# Designing a minibinder for PilT

The target is the twitching motility protein PilT from Verrucomicrobiota.

Target sequence: MRLVIDTNILVSALRSSQGASRAVLNLLYENPQGFTPVLSVPLYHEYQDVLCRPGMVPIPRKDIMAFCRAFAAMSVHQPIYFLWRPQLPDPKDEMALELAVAAGADYIITHNISDFPITSHFGVTALTPGKFLSQIHIKTP

Starting binder: QEEEEEEEDEDEEEEEYKLFEELMRLLEGAVEKFDKERKSSEVSEEEIRRKGRKLFKLFMKLFDLRLQ

Modelled complex:
């Protein structure tokens, strides 16, 4: 499965070691055969921009940059070659949907499912991290 | 005379902090080395991602030690 990880998931995962957002990130290296994150240049820059905002996450900038590089290293990189006509109200949600469509992703993992009302039209499902984990029947050891 | 004494709690805390900083420095070096290998373009995409997953796992574990 290919996943688009919305920026708000990374924020939550870096604010707490407990919870569904962190469990989704752990899954990406614990079960790499089943789950692959996809990434575009615009989304990667959004990760850096948002995570580096003052007070957003409790880590120094150099560690944020190391996190982003490590996350990018394990991701499939999808180039974006075409003009995307706006489908969503928020331009940053457009970025996630555009990537998901271009990469053939199965899911967008986000806290804000309501930001993606038309994803099924493109064969993409928006899920919260908790709902995603529940759907794939991940068990804690 | 050598009355240099280490307060047990303060010395242990300083030693733990030095260990954590050393581990973070080693992680930073590994990420830089991996980035150079990625740019060489001689390594397969899957091998790059496999190494990336190892680095990401290491980052998350060290990060949790710092913030726990």
């Amino acid at each position: 499965m290919r996943l688009v990880i919305d920026t708000n998931i990374l924020v939550s995962a870096l604010r707490s070691s407990q919870g569904a957002s962190r469990a989704v990130l752990n899954l990406l290296y614990e079960n790499p055969q089943g789950f692959t994150p996809v990434l575009s240049v615009p989304l990667y820059h959004e990760y850096q921009d948002v995570l580096c905002r003052p007070g957003m996450v409790p880590i120094p900038r150099k560690d944020i940059m190391a996190f982003c590089r490590a996350f990018a290293a394990m991701s499939v990189h999808q180039p974006i070659y075409f003009l995307w006509r706006p489908q969503l109200p928020d331009p940053k949600d457009e970025m996630a949907l555009e990537l998901a469509v271009a990469a053939g992703a199965d899911y967008i993992i986000t806290h804000n499912i309501s930001d993606f009302p038309i994803t099924s039209h493109f064969g993409v499902t928006a899920l919260t991290p908790g709902k995603f984990l529940s759907q794939i029947h991940i068990k804690t050891p | 005379q050598e009355e240099e004494e280490e307060e047990e709690d303060e010395d242990e805390e300083e030693e733990e902090y030095k260990l954590f900083e050393e581990l973070m420095r080693l992680l930073e070096g590994a990420v830089e080395k991996f980035d150079k290998e990625r740019k060489s373009s001689e390594v397969s995409e899957e091998e790059i991602r496999r190494k990336g997953r190892k680095l990401f796992k290491l980052f998350m574990k060290l990060f949790d030690l710092r913030l726990q």

All structures and binding effects described here are computed, not measured.

## Trial 1: F34I/G52W/K57Y

In the binder's first helix, F34 rests on target A73. In its second, G52 grazes target A70, A73 and M74, and K57 lies against Y29. What does changing all three do?

Prediction: The modelled interaction gets weaker, so the starting binder remains the working design. No reliable pose emerges, which leaves the contacts unknown. Tryptophan may be too large for the glycine's place, but any of the substitutions could be responsible.

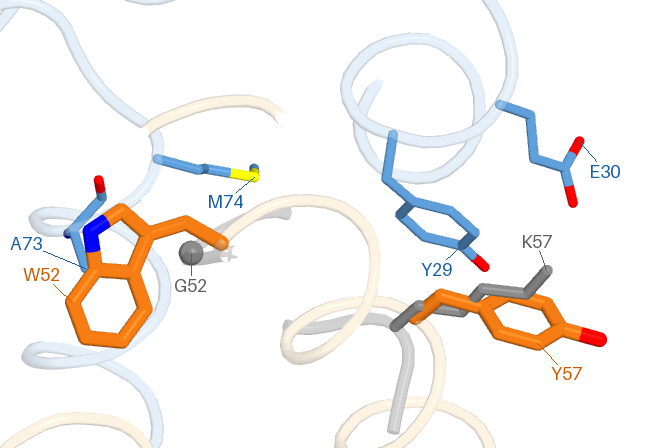
G52W and K57Y near target Y29, E30, A73 and M74, with old side chains gray, new ones orange and target residues blue. Throughout, dashed lines are the polar contacts of just the one model drawn; some don't hold up in repeat predictions, and the text doesn't count them.

## Trial 2: F20Y

Binder F20, in the first helix, has no lasting contact with the target. Does adding a hydroxyl matter?

Prediction: This variant is predicted to bind better and becomes the working design. Y20 forms a hydrogen bond with target D63. The hydroxyl probably explains the gain, since it can donate to a carboxylate as phenylalanine cannot.

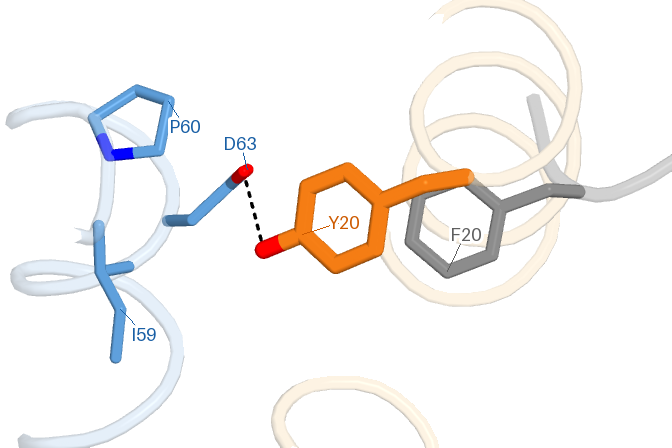
F20Y beside target I59, P60 and D63.

## Trial 3: L67F

Binder L67 sits in the tail after the second helix, against target R15, S16 and S17. How does a ring fare here?

Prediction: Modelled binding is about the same, and L67 stays. The pose shifts: F67 meets target I59, P60 and D63, while binder R38 gains hydrogen bonds and M24 loses its contact with target D63. Gains and losses seem to cancel.

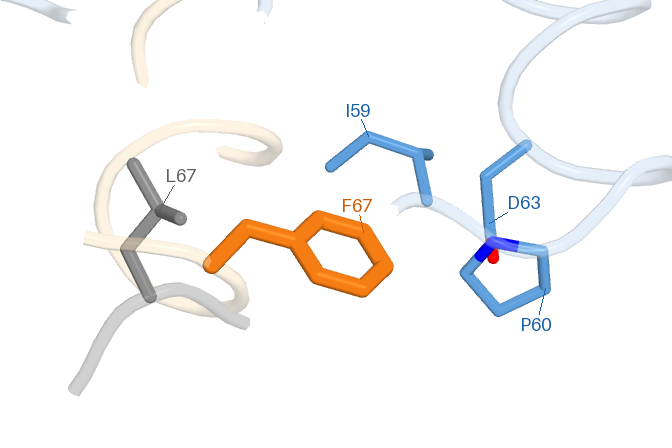
L67F near target I59, P60 and D63, with the old binder superimposed on the new pose.

## Trial 4: R53I

Binder R53, in the second helix, lies against target Y29, P32 and M74. What happens with isoleucine?

Prediction: The modelled interaction gets weaker, so R53 is kept. I53 touches the same residues, but the pose moves and binder F59 loses target A70. Isoleucine branches close to the backbone, which may make it an awkward fit on this helix.

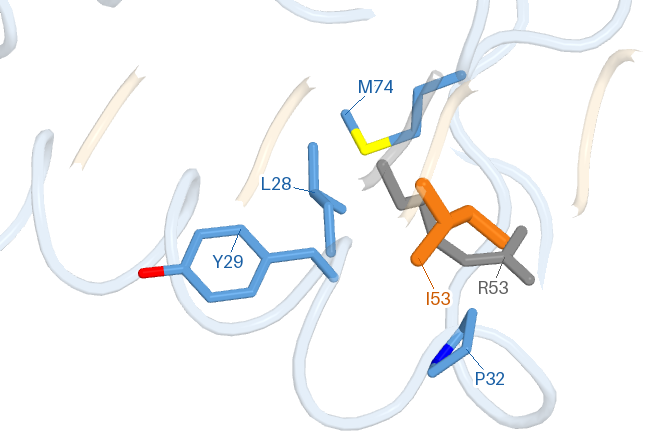
R53I among target L28, Y29, P32 and M74.

## Trial 5: R53L

Binder R53 again starts against target Y29, P32 and M74. What about leucine, which branches one carbon farther out?

Prediction: Expected binding is essentially unchanged, and the working design keeps arginine. L53 holds the same partners. Taken with the isoleucine result, this suggests that side-chain shape matters more here than positive charge.

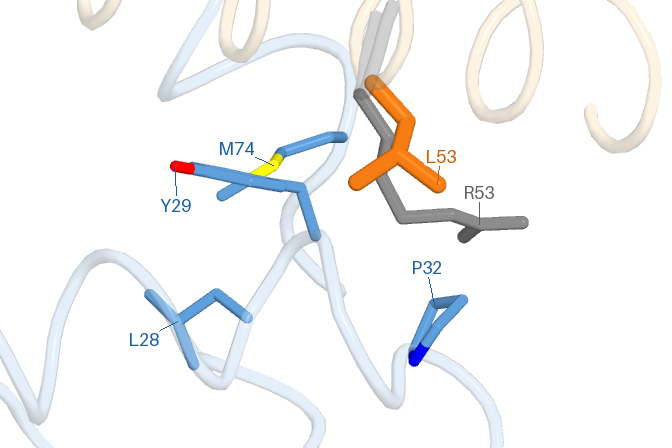
R53L among target L28, Y29, P32 and M74.

## Trial 6: E28L

Binder E28, in the first helix, places its negative charge close to target D63. What follows from swapping it for leucine?

Prediction: The modelled interaction gets stronger, and E28L joins the working design. L28 only brushes target K62, D63 and A66, so the benefit likely comes from removing repulsion between carboxylates rather than from new packing.

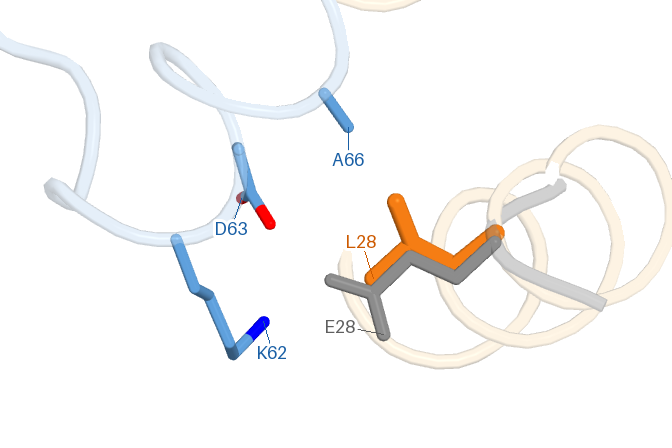
E28L near target K62, D63 and A66.

## Trial 7: R38N/M60F

Binder R38, in the first helix, just reaches target A73. M60, in the second, nestles among target L14, R22, Y29 and F67. How do asparagine and phenylalanine compare?

Prediction: The pair is predicted to bind far worse and is dropped. N38 makes no stable contact. F60 keeps target R22 and F67 and adds L25, but loses L14 and Y29, while binder F59 and F63 also lose partners. A rigid ring may disturb packing that flexible methionine allows, though R38N could contribute.

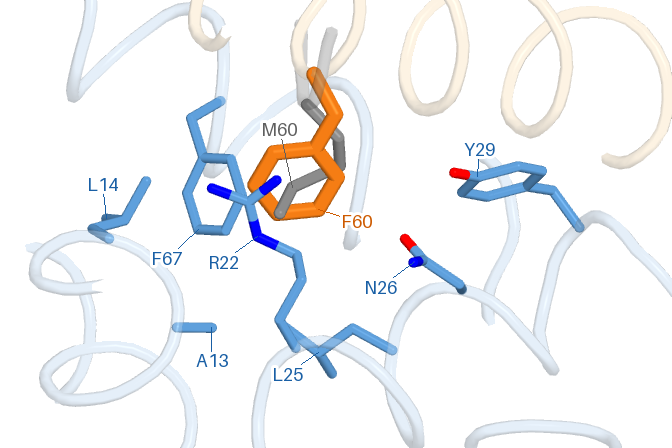
M60F among target A13, L14, R22, L25, N26, Y29 and F67.

## Trial 8: Y20W

Binder Y20 donates a hydrogen bond to target D63. What does the larger tryptophan do in its place?

Prediction: The modelled interaction gets much weaker, and tyrosine stays. W20 touches D63 without hydrogen bonding, and binder F34, F59 and F63 each lose packing. Tryptophan has a donor too, but apparently in the wrong place, and its bulk may unsettle the wider interface.

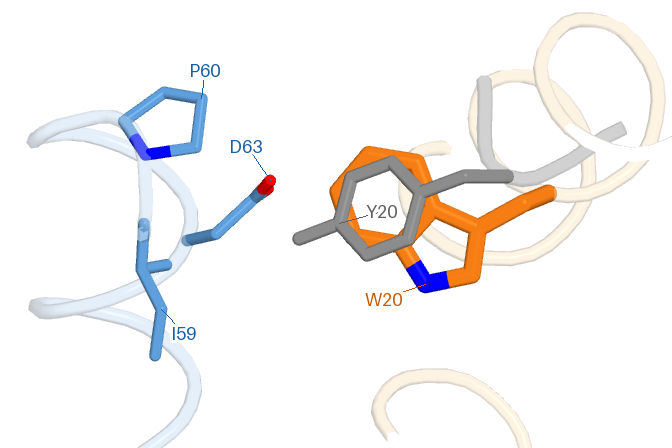
Y20W beside target I59, P60 and D63.

## Trial 9: F63L

Late in the second helix, binder F63 contacts target L14, I59 and F67. How does a smaller hydrophobic residue fare?

Prediction: F63L is predicted to bind far worse and is not kept. Of those partners, leucine reaches only I59. The ring seems necessary to span this nonpolar patch, so hydrophobicity alone does not appear to be enough.

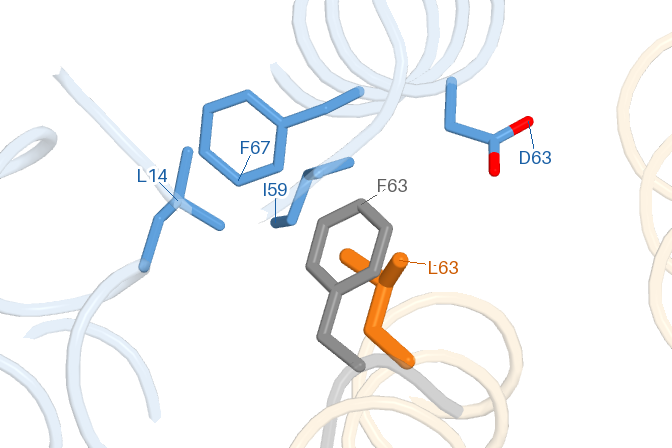
F63L among target L14, I59, D63 and F67.

## Trial 10: Y20L/F59L

Binder Y20 bonds to target D63, while F59, in the second helix, covers target A66, F67 and A70. What if both become leucine?

Prediction: The modelled interaction gets weaker, and both rings stay. L20 loses steady contact, and L59 retains only A66. A new salt bridge from binder R66 to target D63 evidently does not compensate. Either substitution, or both, could account for the decline.

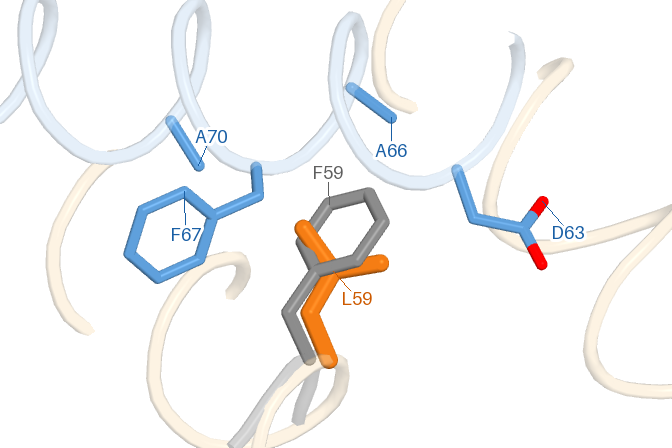
F59L near target D63, A66, F67 and A70.

## Trial 11: Y20F/F34Q/R49V

Binder Y20 bonds to target D63, F34 rests on A73, and R49, in the second helix, lies against M74 and V76. Where do these three substitutions lead?

Prediction: The variant is predicted to bind worse and is set aside. Q34 adds a hydrogen bond to the backbone of target A73, but F20 loses the bond to D63 and V49 only skims the surface. The salt bridge from binder D35 to target R69 also goes. Losing the hydroxyl fits trial 2, although its share of the decline is uncertain.

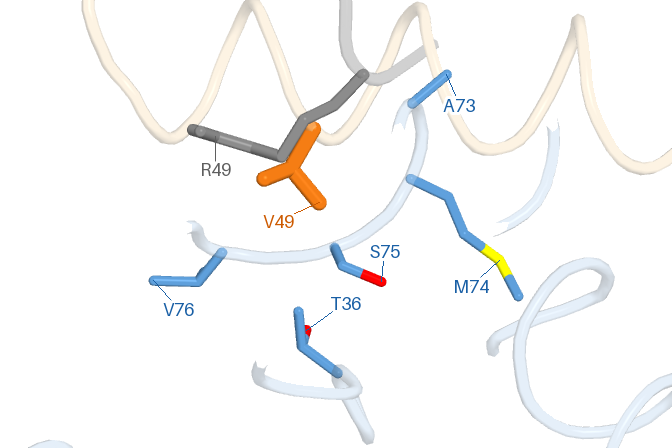
R49V near target T36, A73, M74, S75 and V76.

## Trial 12: M60L/L67V

Binder M60 contacts target L14, R22, Y29 and F67. In the tail, L67 now touches target R15, S16 and P58. What do two shorter aliphatic side chains do?

Prediction: The modelled interaction gets stronger, and both enter the working design. L60 trades target L14 for L25, and V67 adds S17. Binder Y20 also gains target P60, and F56 gains L28. The compact side chains may let the binder settle more snugly, but neither can be credited alone.

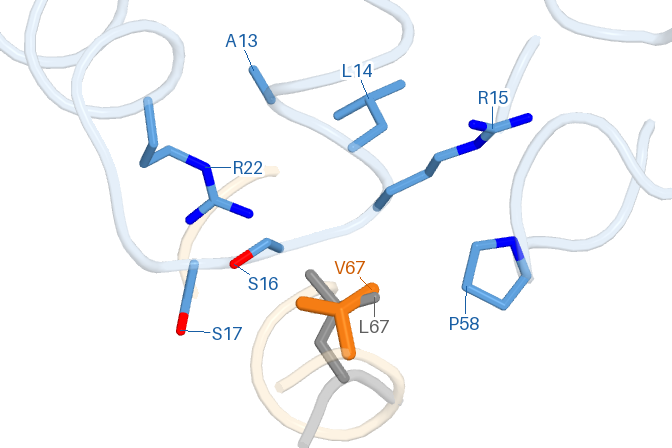
L67V near target A13, L14, R15, S16, S17, R22 and P58.

## Trial 13: F56Y/L60E

Binder F56, midway along the second helix, sits among target L25, L28, Y29, F67, F71 and M74. L60 touches target R22, L25, Y29 and F67. What is the effect of adding a hydroxyl and a charge?

Prediction: This pair is predicted to bind far worse, so neither is kept. Y56 loses L28 and Y29. E60 forms a salt bridge with R22 but gives up its other partners. Polar groups are costly to bury among nonpolar side chains, which could apply to either substitution.

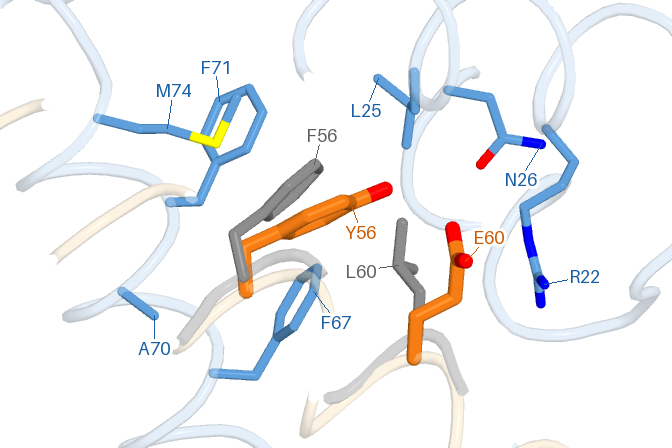
F56Y and L60E among target R22, L25, N26, F67, A70, F71 and M74.

## Trial 14: E5I/V43L/G52A

Binder E5, early in the first helix, and V43, in the connecting loop, have no lasting target contacts. G52 grazes target A70, A73 and M74. How does this trio fare?

Prediction: The modelled interaction gets stronger, and all three pass into the working design. A52 packs against target A73 and M74, while I5 and L43 still make no steady contact. Alanine plausibly fills a small gap and steadies the helix, though indirect effects from the other two cannot be excluded.

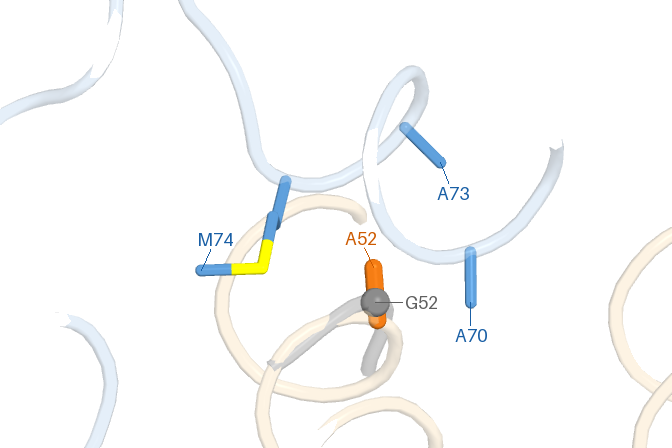
G52A beside target A70, A73 and M74.

## Trial 15: L28M/F34Y/F56L

Binder L28 brushes target K62, D63 and A66, and F34 rests on A73. F56 fills the patch of target L25, L28, Y29, F67, F71 and M74. What comes of changing them together?

Prediction: Modelled binding is much weaker, and the working design stands. M28 meets target A66 and Y34 keeps A73. L56 gains A70 but loses target L25, L28 and F71. An underfilled patch is a likely cause, although F56L is not tried alone.

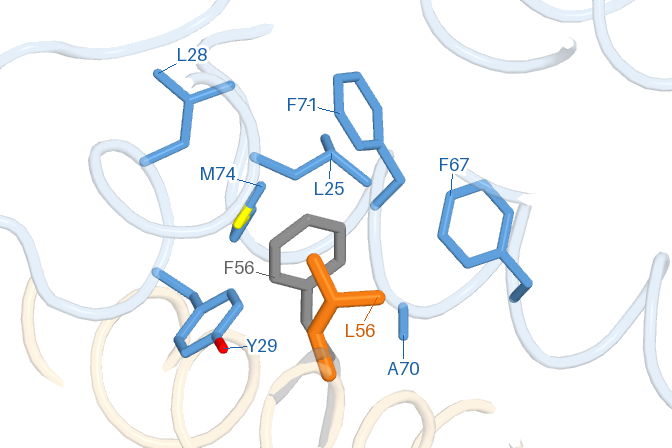
F56L among target L25, L28, Y29, F67, A70, F71 and M74.

## Trial 16: R49K

Binder R49 now lies against target M74. Does it matter which basic residue sits here?

Prediction: The modelled interaction stays about level, and R49 remains. K49 keeps M74 and adds a hydrogen bond to the backbone of target S75. That bond may bring little because water can satisfy the same groups.

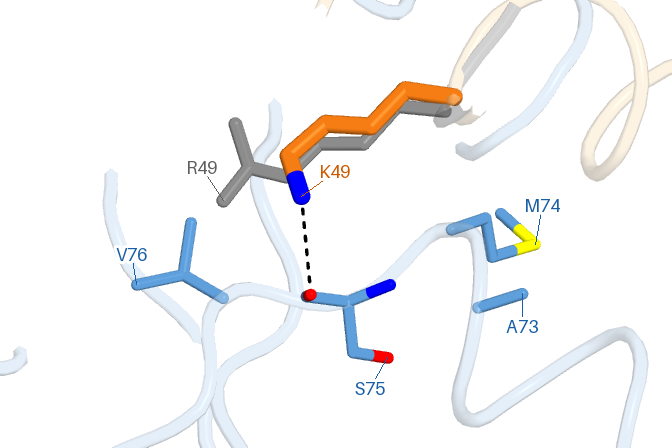
R49K near target A73, M74, S75 and V76.

## The final design

The best design comes from trial 14 and carries E5I/F20Y/E28L/V43L/G52A/M60L/L67V. It is predicted to bind far better than the starting binder, with a confidently modelled interface.

Final binder: QEEEIEEEDEDEEEEEYKLYEELMRLLLGAVEKFDKERKSSELSEEEIRRKARKLFKLFLKLFDLRVQ

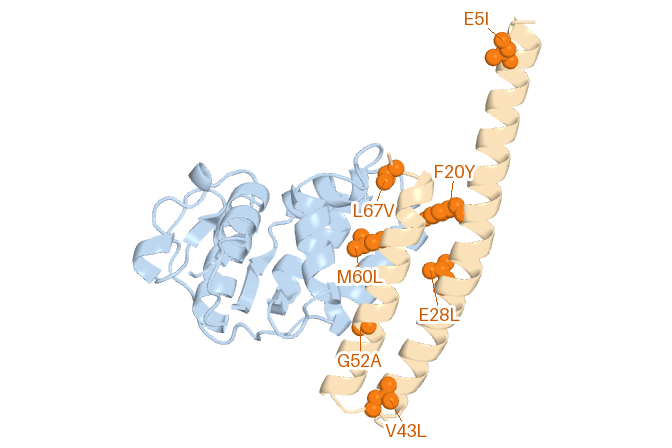
The whole final complex, with the target pale blue, the binder pale orange and side chains that differ from the start as orange spheres.

## What this target wants

The predictions favor a hydrophobic face on the binder's second helix. F63 spans target L14, I59 and F67, and leucine is a poor replacement. F56 fills the patch around target L25, Y29, F71 and M74, and F59 covers A66, F67 and A70. Compact A52, L60 and V67 complete the fit. The evidence for these five positions comes from combined substitutions and is less certain.

Near target D63, the predictions favor tyrosine at binder position 20 as a hydrogen-bond donor, and uncharged leucine over glutamate at 28. Salt bridges from binder D35 to target R69 and from binder D64 to target R22 flank the core, though neither binder residue is varied. Position 49 accepts arginine or lysine, and 53 accepts arginine or leucine.

The modelled results argue against tryptophan at 20, isoleucine at 53 and shrinking the core rings. More tentatively, they discourage bulky rings at 52 and 60 and polar groups at 56 and 60, even when a new salt bridge results.